Interface edits in a nanobody designed against the ungA' carrier domain

The surface covered by this nanobody (VHH) lies on the carrier domain of the nonribosomal peptide synthetase ungA' from Aspergillus campestris. It comprises an N-terminal helix, the end of a later helix with its adjoining loop, and the C-terminal tail. All structures and binding outcomes are computational estimates, and none has been measured.

Target sequence: APATASEQRLQKLWATVLERETSSISADDSFLRIGGDSIGAIRLAQLAADHGLMLTVATIFKSPTLCDMAQTLKVES

Starting binder sequence: DVQLQASGGGSVQAGGSLRLSCVASQNLDDFITLGWYRQVPGSQRERVALIFDDQIGYAGSVEGRFTISRDNAKNSIYLQMNNLKPEDSAVYYCHAKDDGEYWGQGTQVTVSS

Computed backbone of the complex, before any changes:
């Protein structure tokens, strides 16, 4: 289960993009292994941008687990 | 159904300070991001400050002068604006976002030289 507030909030964004129940996503799940693909990565990056957060497609592929990806999230300036 | 009520705007001379407040109708932890935006007539609304969990970001034009904060017990976010400049004059809107997007009604800040 997600442990940090950032992980919990990112979990909601994943759930939206993947069209899954939020509770079905674990902190060690990989976006790319639970149904995320290149189109999903683009959608996730855009959804993050809509919130004012920086998340790139490159970062999603480099750090694809929920917990690792949450550590990469930064607010835009 | 989410309501945001902004207040604290007004007129001040350059170099002065103002503190904006925004009260939400529900717990702030229900939202993914919280922030303050501003808009001058004829321009797009621009982000001034943003809260995501324990991270805070500011527009470059206000960094060092403005401070966003929150008080979960009061369901409130604040914007402390110091060393105000005429170019800070705008309507300021508080903002909260989850699956939906919610805006306060706006509060006018006017900084005279």
């Amino acid at each position: 289960a997600p442990a940090t507030a950032s992980e919990q909030r990112l979990q909601k964004l994943w759930a939206t993009v993947l069209e899954r129940e939020t509770s079905s996503i674990s902190a060690d799940d990989s976006f790319l292994r639970i149904g995320g693909d290149s189109i999903g990565a683009i959608r996730l990056a855009q959804l993050a941008a809509d919130h004012g957060l920086m998340l790139t497609v490159a970062t999603i592929f480099k750090s694809p687990t929920l917990c690792d990806m949450a550590q990469t999230l930064k607010v835009e300036s | 159904d989410v309501q945001l009520q902004a207040s604290g705007g007004g007129s001040v001379q350059a170099g002065g300070s103002l503190r904006l407040s925004c009260v939400a109708s529900q717990n702030l932890d229900d939202f993914i991001t919280l922030g303050w935006y501003r808009q001058v007539p004829g321009s797009q609304r621009e982000r001034v400050a943003l809260i995501f969990d324990d991270q805070i970001g500011y527009a470059g034009s206000v960094e060092g002068r403005f401070t966003i904060s929150r008080d979960n017990a009061k369901n409130s976010i604040y914007l402390q604006m110091n060393n105000l400049k005429p170019e800070d004059s705008a309507v300021y809107y508080c903002h909260a976002k989850d699956d939906g997007e919610y805006w306060g009604q706006g509060t006018q800040v006017t900084v005279s030289s």

Numbering is sequential along each chain, and residues are the binder's unless labelled as the target's. In CDR1, D29 forms a salt bridge with target R9, I32 lies against the helices, and T33 hydrogen-bonds to target H51. CDR2 reaches from the N-terminal helix to the tail through L50, F52, D53 and Q55, while K97 in CDR3 rests on target D50 and H51. In the framework, R47 pairs with target E76, and R70 sits near the like-charged target R9. Each step edits the parent sequence, meaning the best design so far, and is compared with it. Edits are carried forward only where stated.

Step 1, F to L at position 52, is a heavy loss for predicted binding. F52 lies against target S6, R9, L53 and L73, whereas the variant has no reliable modelled position on the target. Leucine is also hydrophobic, but probably cannot fill the space occupied by the aromatic ring.

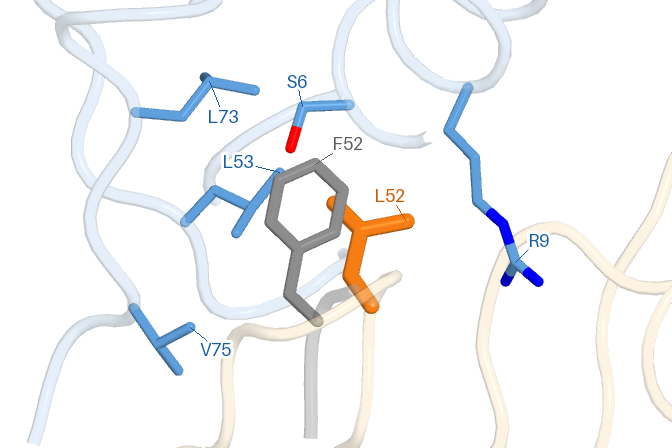
F to L at position 52 beside target S6, R9, L53 and L73, with the old side chain gray, the new one orange and target residues blue. Throughout, dashed lines are the polar contacts of just the one model drawn; a bond that most other predictions lack is treated as absent in the text.

With the step 2 edits, L to F at position 50 and D to L at position 53, the interaction is predicted to be strongly disfavoured. L50 ordinarily contacts target G52 and V75, and D53 touches target A5 and hydrogen-bonds to target S6. The variant cannot be placed with confidence. Added bulk, lost hydrogen bonds or both could be responsible.

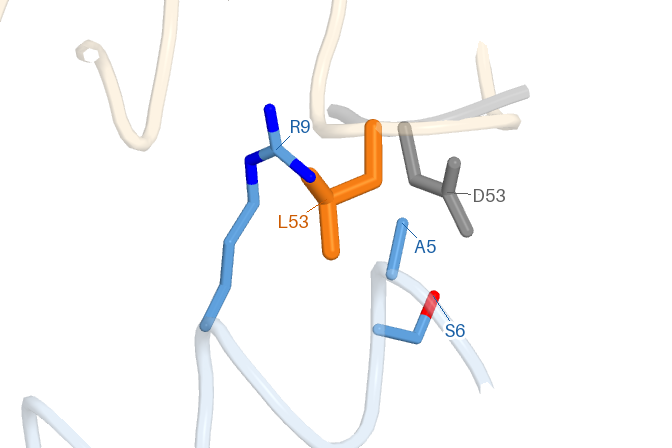
D to L at position 53, laid onto the parent's pose, with target A5, S6 and R9.

Step 3 evaluates D to S at position 29 and F to L at position 31, which together hurt predicted binding. L31 retains the backbone hydrogen bond to target R9, but S29 makes only a backbone hydrogen bond to that arginine in place of the salt bridge. The lost charge pair is a plausible cause, although neither edit is isolated.

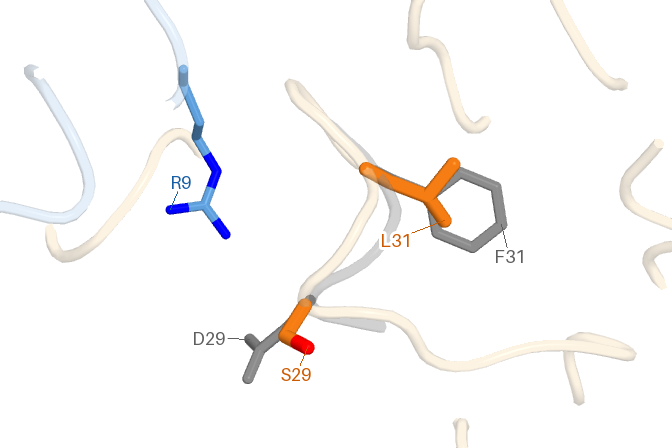
D to S at position 29 and F to L at position 31, with target R9.

In step 4, the variant with L to Y at position 50 is predicted to bind far less tightly than the parent sequence. No dependable complex emerges. L50 fits against target G52 and V75, where there may be too little room for a rigid ring with a polar tip. Such crowding would also be consistent with step 2.

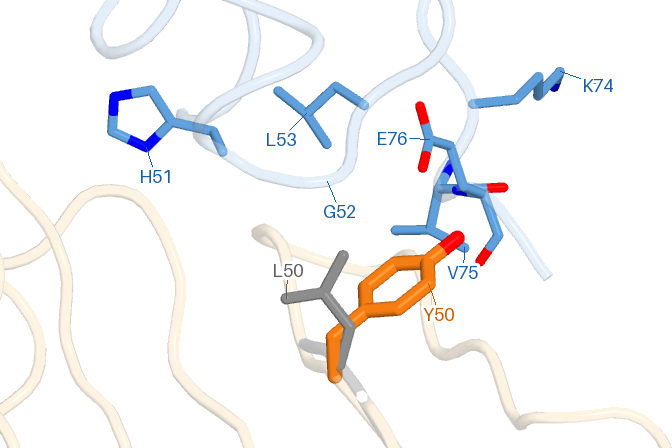
L to Y at position 50, laid onto the parent's pose, with target G52, V75 and neighbouring residues.

Step 5, I to L at position 32 with D to T at position 99, ranks as a large predicted setback. I32 nestles among target R9, K12, L13 and H51, while D99 only grazes target T16. The variant's placement is uncertain. The site may be sensitive to side-chain branching at position 32, but an effect of T99 cannot be excluded.

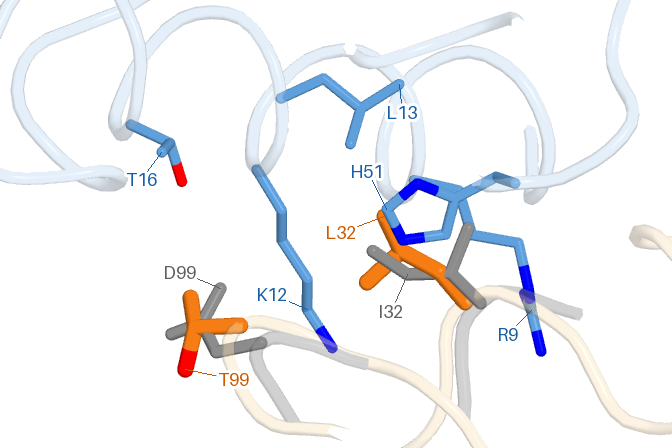
I to L at position 32 and D to T at position 99, with target R9, K12, L13, T16 and H51.

Under I to F at position 32, in step 6, binding is expected to be much less favourable. The contacts of I32 with target R9, K12, L13 and H51 give way to a poorly defined complex. Phenylalanine is just as nonpolar, so its size or shape is the likely difficulty.

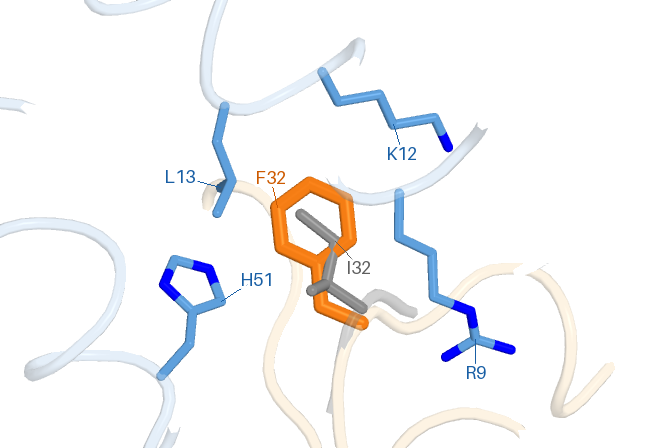
I to F at position 32, with target R9, K12, L13 and H51.

Step 7 tests Q to E at position 55, which greatly harms computed binding. Q55 lies along target K74 and V75 and hydrogen-bonds to the backbone of target L73 and V75; the variant finds no convincing pose. Glutamate has a similar shape but lacks the amide's hydrogen-bond donor, and probably presents a negative charge to a backbone carbonyl.

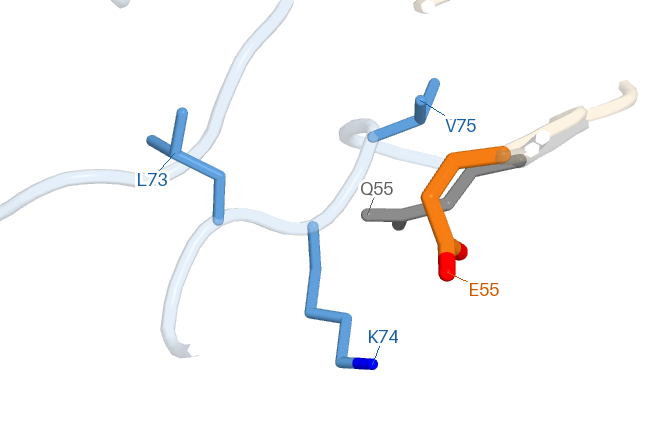
Q to E at position 55, with target L73, K74 and V75.

In step 8, the complex carrying I to L at position 56 is predicted to be tighter than that of the parent sequence. Both side chains make only glancing contact with target V75, so the contacts do not explain the gain. L56 is carried forward.

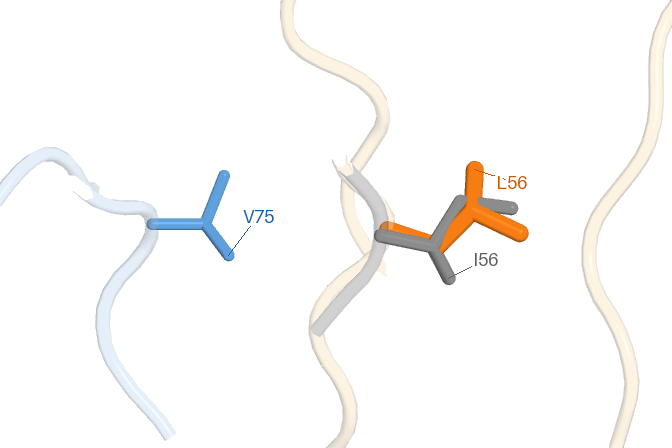
I to L at position 56, with target V75.

Step 9, D to T at position 53 with K to R at position 97, counts as a gain in predicted binding. T53 still touches target A5 but gives up the hydrogen bonds to target S6. R97 keeps the contacts with target D50 and H51 and adds a salt bridge to that aspartate. The new charge pair may outweigh the lost bonds, though the edits cannot be credited separately. Both join L56 in the parent sequence.

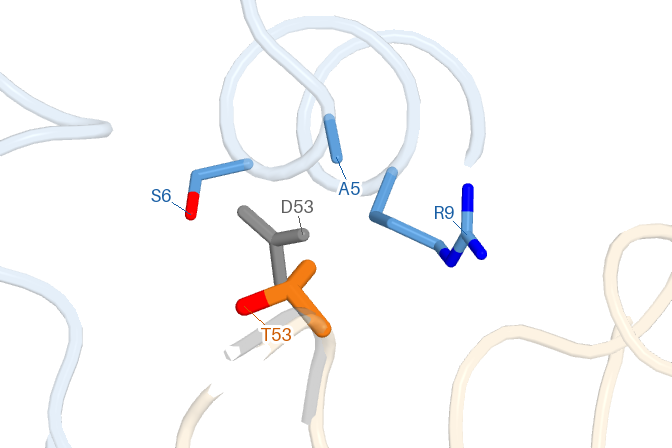
D to T at position 53, with target A5, S6 and R9.

With F to G at position 52, in step 10, the modelled interaction is heavily disfavoured. Glycine has no side chain to set against target S6, R9, L53 and L73, and the binder has no well-defined placement. A cavity and a more flexible CDR2 could both contribute.

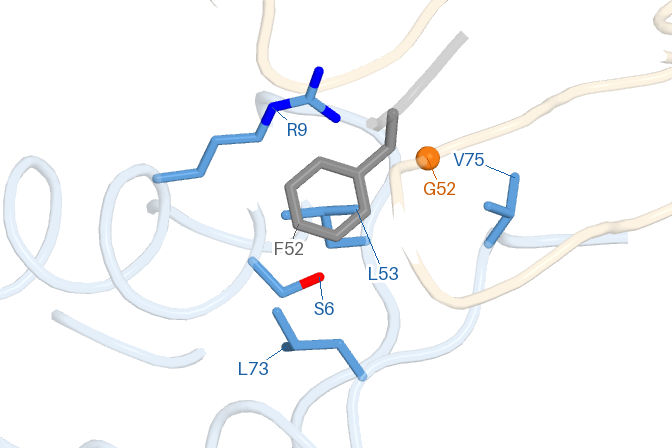
F to G at position 52, with target S6, R9, L53 and L73.

Step 11 examines G to D at position 57, which sharply reduces predicted binding. G57 only skims target V75 and E76, yet the variant yields no trustworthy complex. An aspartate here may be crowded, be repelled by target E76, or disturb a backbone conformation that glycine allows.

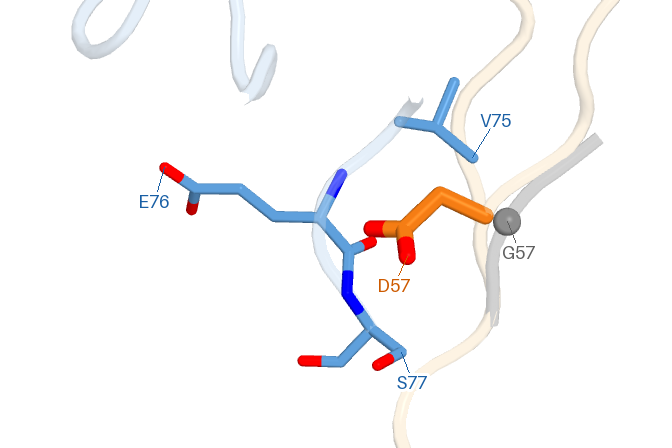
G to D at position 57, laid onto the parent's pose, with target V75, E76 and S77.

In step 12, the variant with I to F at position 32 and R to Y at position 97 is computed to bind far more weakly than the parent sequence. F32 keeps target R9 and L13 but trades target K12 and H51 for target L53. Y97 meets target L13 and H51 and loses the salt bridge to target D50. T33 also loses its hold on target H51, while T53 gains contact with target R9. The rings appear to rearrange the interface, and step 6 suggests that F32 alone could do much of the damage.

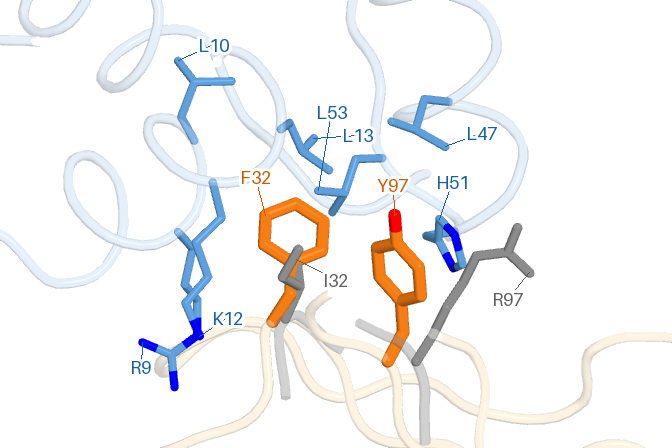
I to F at position 32 and R to Y at position 97, with target R9, K12, L13, H51 and L53.

Step 13, Y to N at position 58, is a loss for predicted binding. Either residue only brushes target S77. A hydrogen bond from D99 to target T16, present in the current parent sequence, disappears, but the local contacts offer no clear explanation.

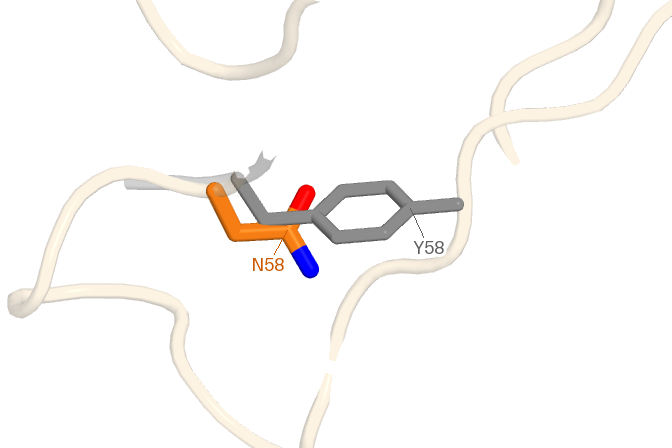
Y to N at position 58, with no target residue near enough to be drawn.

Under F to V at position 52, in step 14, association is predicted to be far less favourable. The model no longer settles on a credible arrangement. Valine is probably too short to span target S6, R9, L53 and L73 as the ring does, in keeping with the result for leucine.

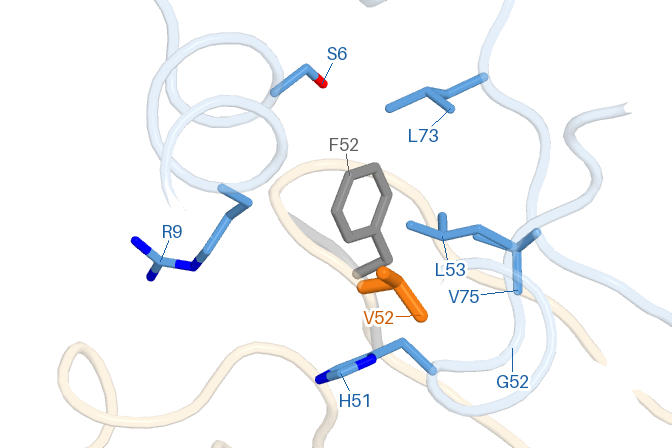
F to V at position 52, with target S6, R9, L53, L73 and neighbouring residues.

Step 15 evaluates T to E at position 53, which severely impairs modelled binding. E53 keeps the contact with target A5 and forms a salt bridge with target R9. However, D29 loses its own bridge to that arginine, F52 loses contact with target S6, and D99 loses its bond to target T16. Longer than threonine or the original aspartate, glutamate may draw target R9 away from its existing partner.

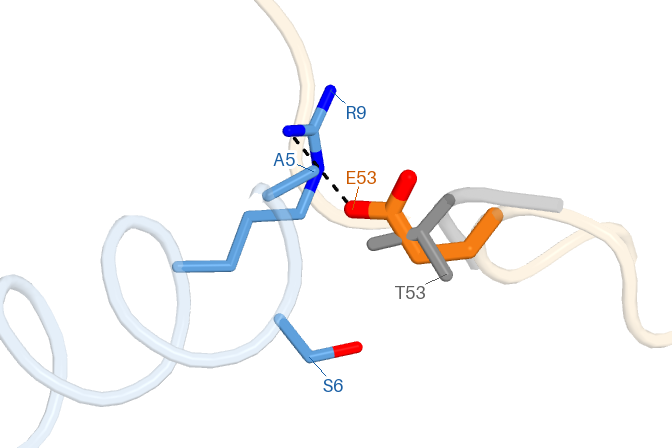
T to E at position 53, with target A5, S6 and R9.

In step 16, the complex with D to Y at position 29 and D to G at position 99 is predicted to be weaker than that of the parent sequence. Y29 replaces the salt bridge to target R9 with a backbone hydrogen bond, and G99 loses the bond to target T16 and makes no persistent contact. As in step 3, the lost charge may matter, but it is not tested alone.

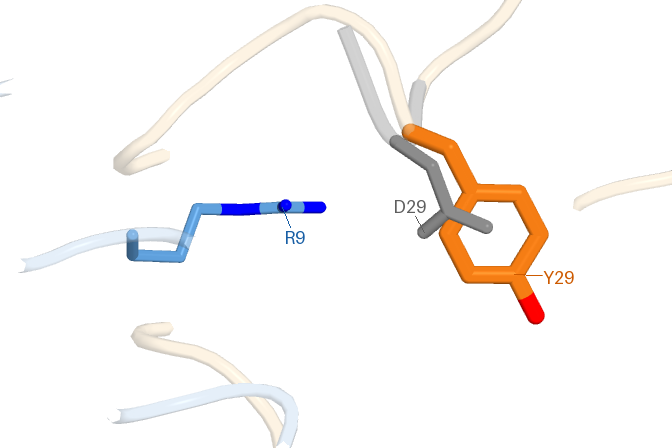
D to Y at position 29, with target R9.

Step 17, F to D at position 52, amounts to a major loss of predicted binding. The variant cannot be positioned reliably. Although target R9 is nearby, a small charged group is probably a poor substitute for a ring lying against the nonpolar target L53 and L73.

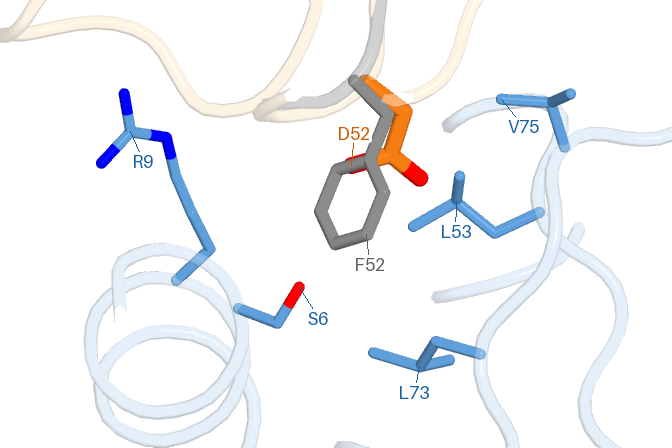
F to D at position 52, laid onto the parent's pose, with target S6, R9, L53 and L73.

With F to S at position 52, in step 18, the computed interaction is strongly disfavoured. S52 and Q55 now hydrogen-bond to target R9, and T53 also touches it. The ring's packing is gone, as are the links from D29 and F31 to target R9 and the bond from Q55 to the backbone of target L73. The new polar contacts apparently cannot compensate.

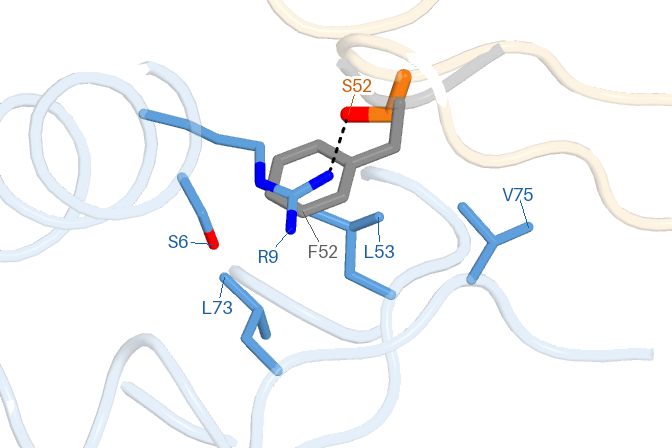
F to S at position 52, with target S6, R9, L53 and L73.

Step 19 tests D to E at position 29, which leaves predicted binding about the same. E29 preserves the salt bridge to target R9 and adds a backbone hydrogen bond, while D99 loses its bond to target T16. Charge seems to matter more than length at position 29. The parent sequence is retained.

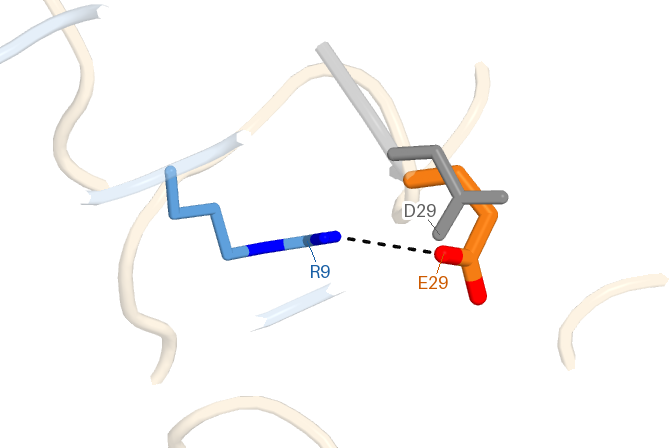
D to E at position 29, with target R9.

The best design overall is that of step 9, carrying D to T at position 53, I to L at position 56 and K to R at position 97. Its predicted binding is far better than that of the starting design, and its interface is modelled with moderate confidence.

Final binder sequence: DVQLQASGGGSVQAGGSLRLSCVASQNLDDFITLGWYRQVPGSQRERVALIFTDQLGYAGSVEGRFTISRDNAKNSIYLQMNNLKPEDSAVYYCHARDDGEYWGQGTQVTVSS

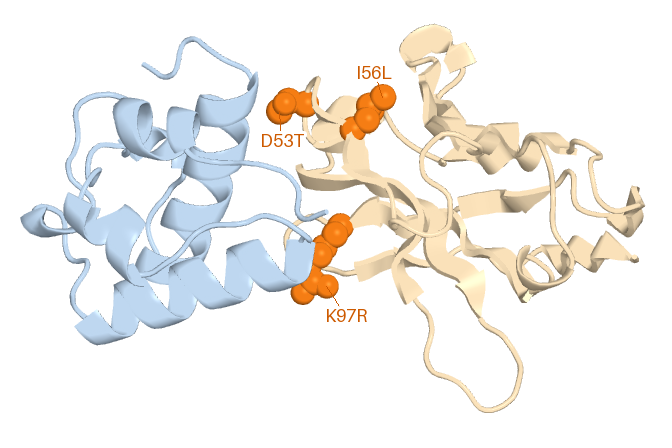
The whole final complex, with the target pale blue, the binder pale orange and side chains that differ from the start as orange spheres.

The predictions favour a closely fitted hydrophobic centre on this target. Position 52 calls for phenylalanine against target S6, R9, L53 and L73, since leucine, valine, glycine, serine and aspartate all fare far worse. Isoleucine at position 32 and leucine at position 50 suit the flanking sites, where aromatic replacements are disfavoured.

Around this centre, the predictions favour an acidic residue at position 29 for target R9 and glutamine at position 55 for the backbone of the target's tail. Arginine at position 97, facing target D50, is favoured in combination with threonine at position 53. T33 and R47 engage target H51 and E76, respectively, but are untested by edits. At the margin, L56, G57 and Y58 are preferred despite little direct contact. The changes to avoid are shrinking the central ring, enlarging its aliphatic neighbours, and introducing glutamate at position 53 or 55 or aspartate at position 57. New polar contacts with target R9 bring no predicted benefit when they displace those already in place.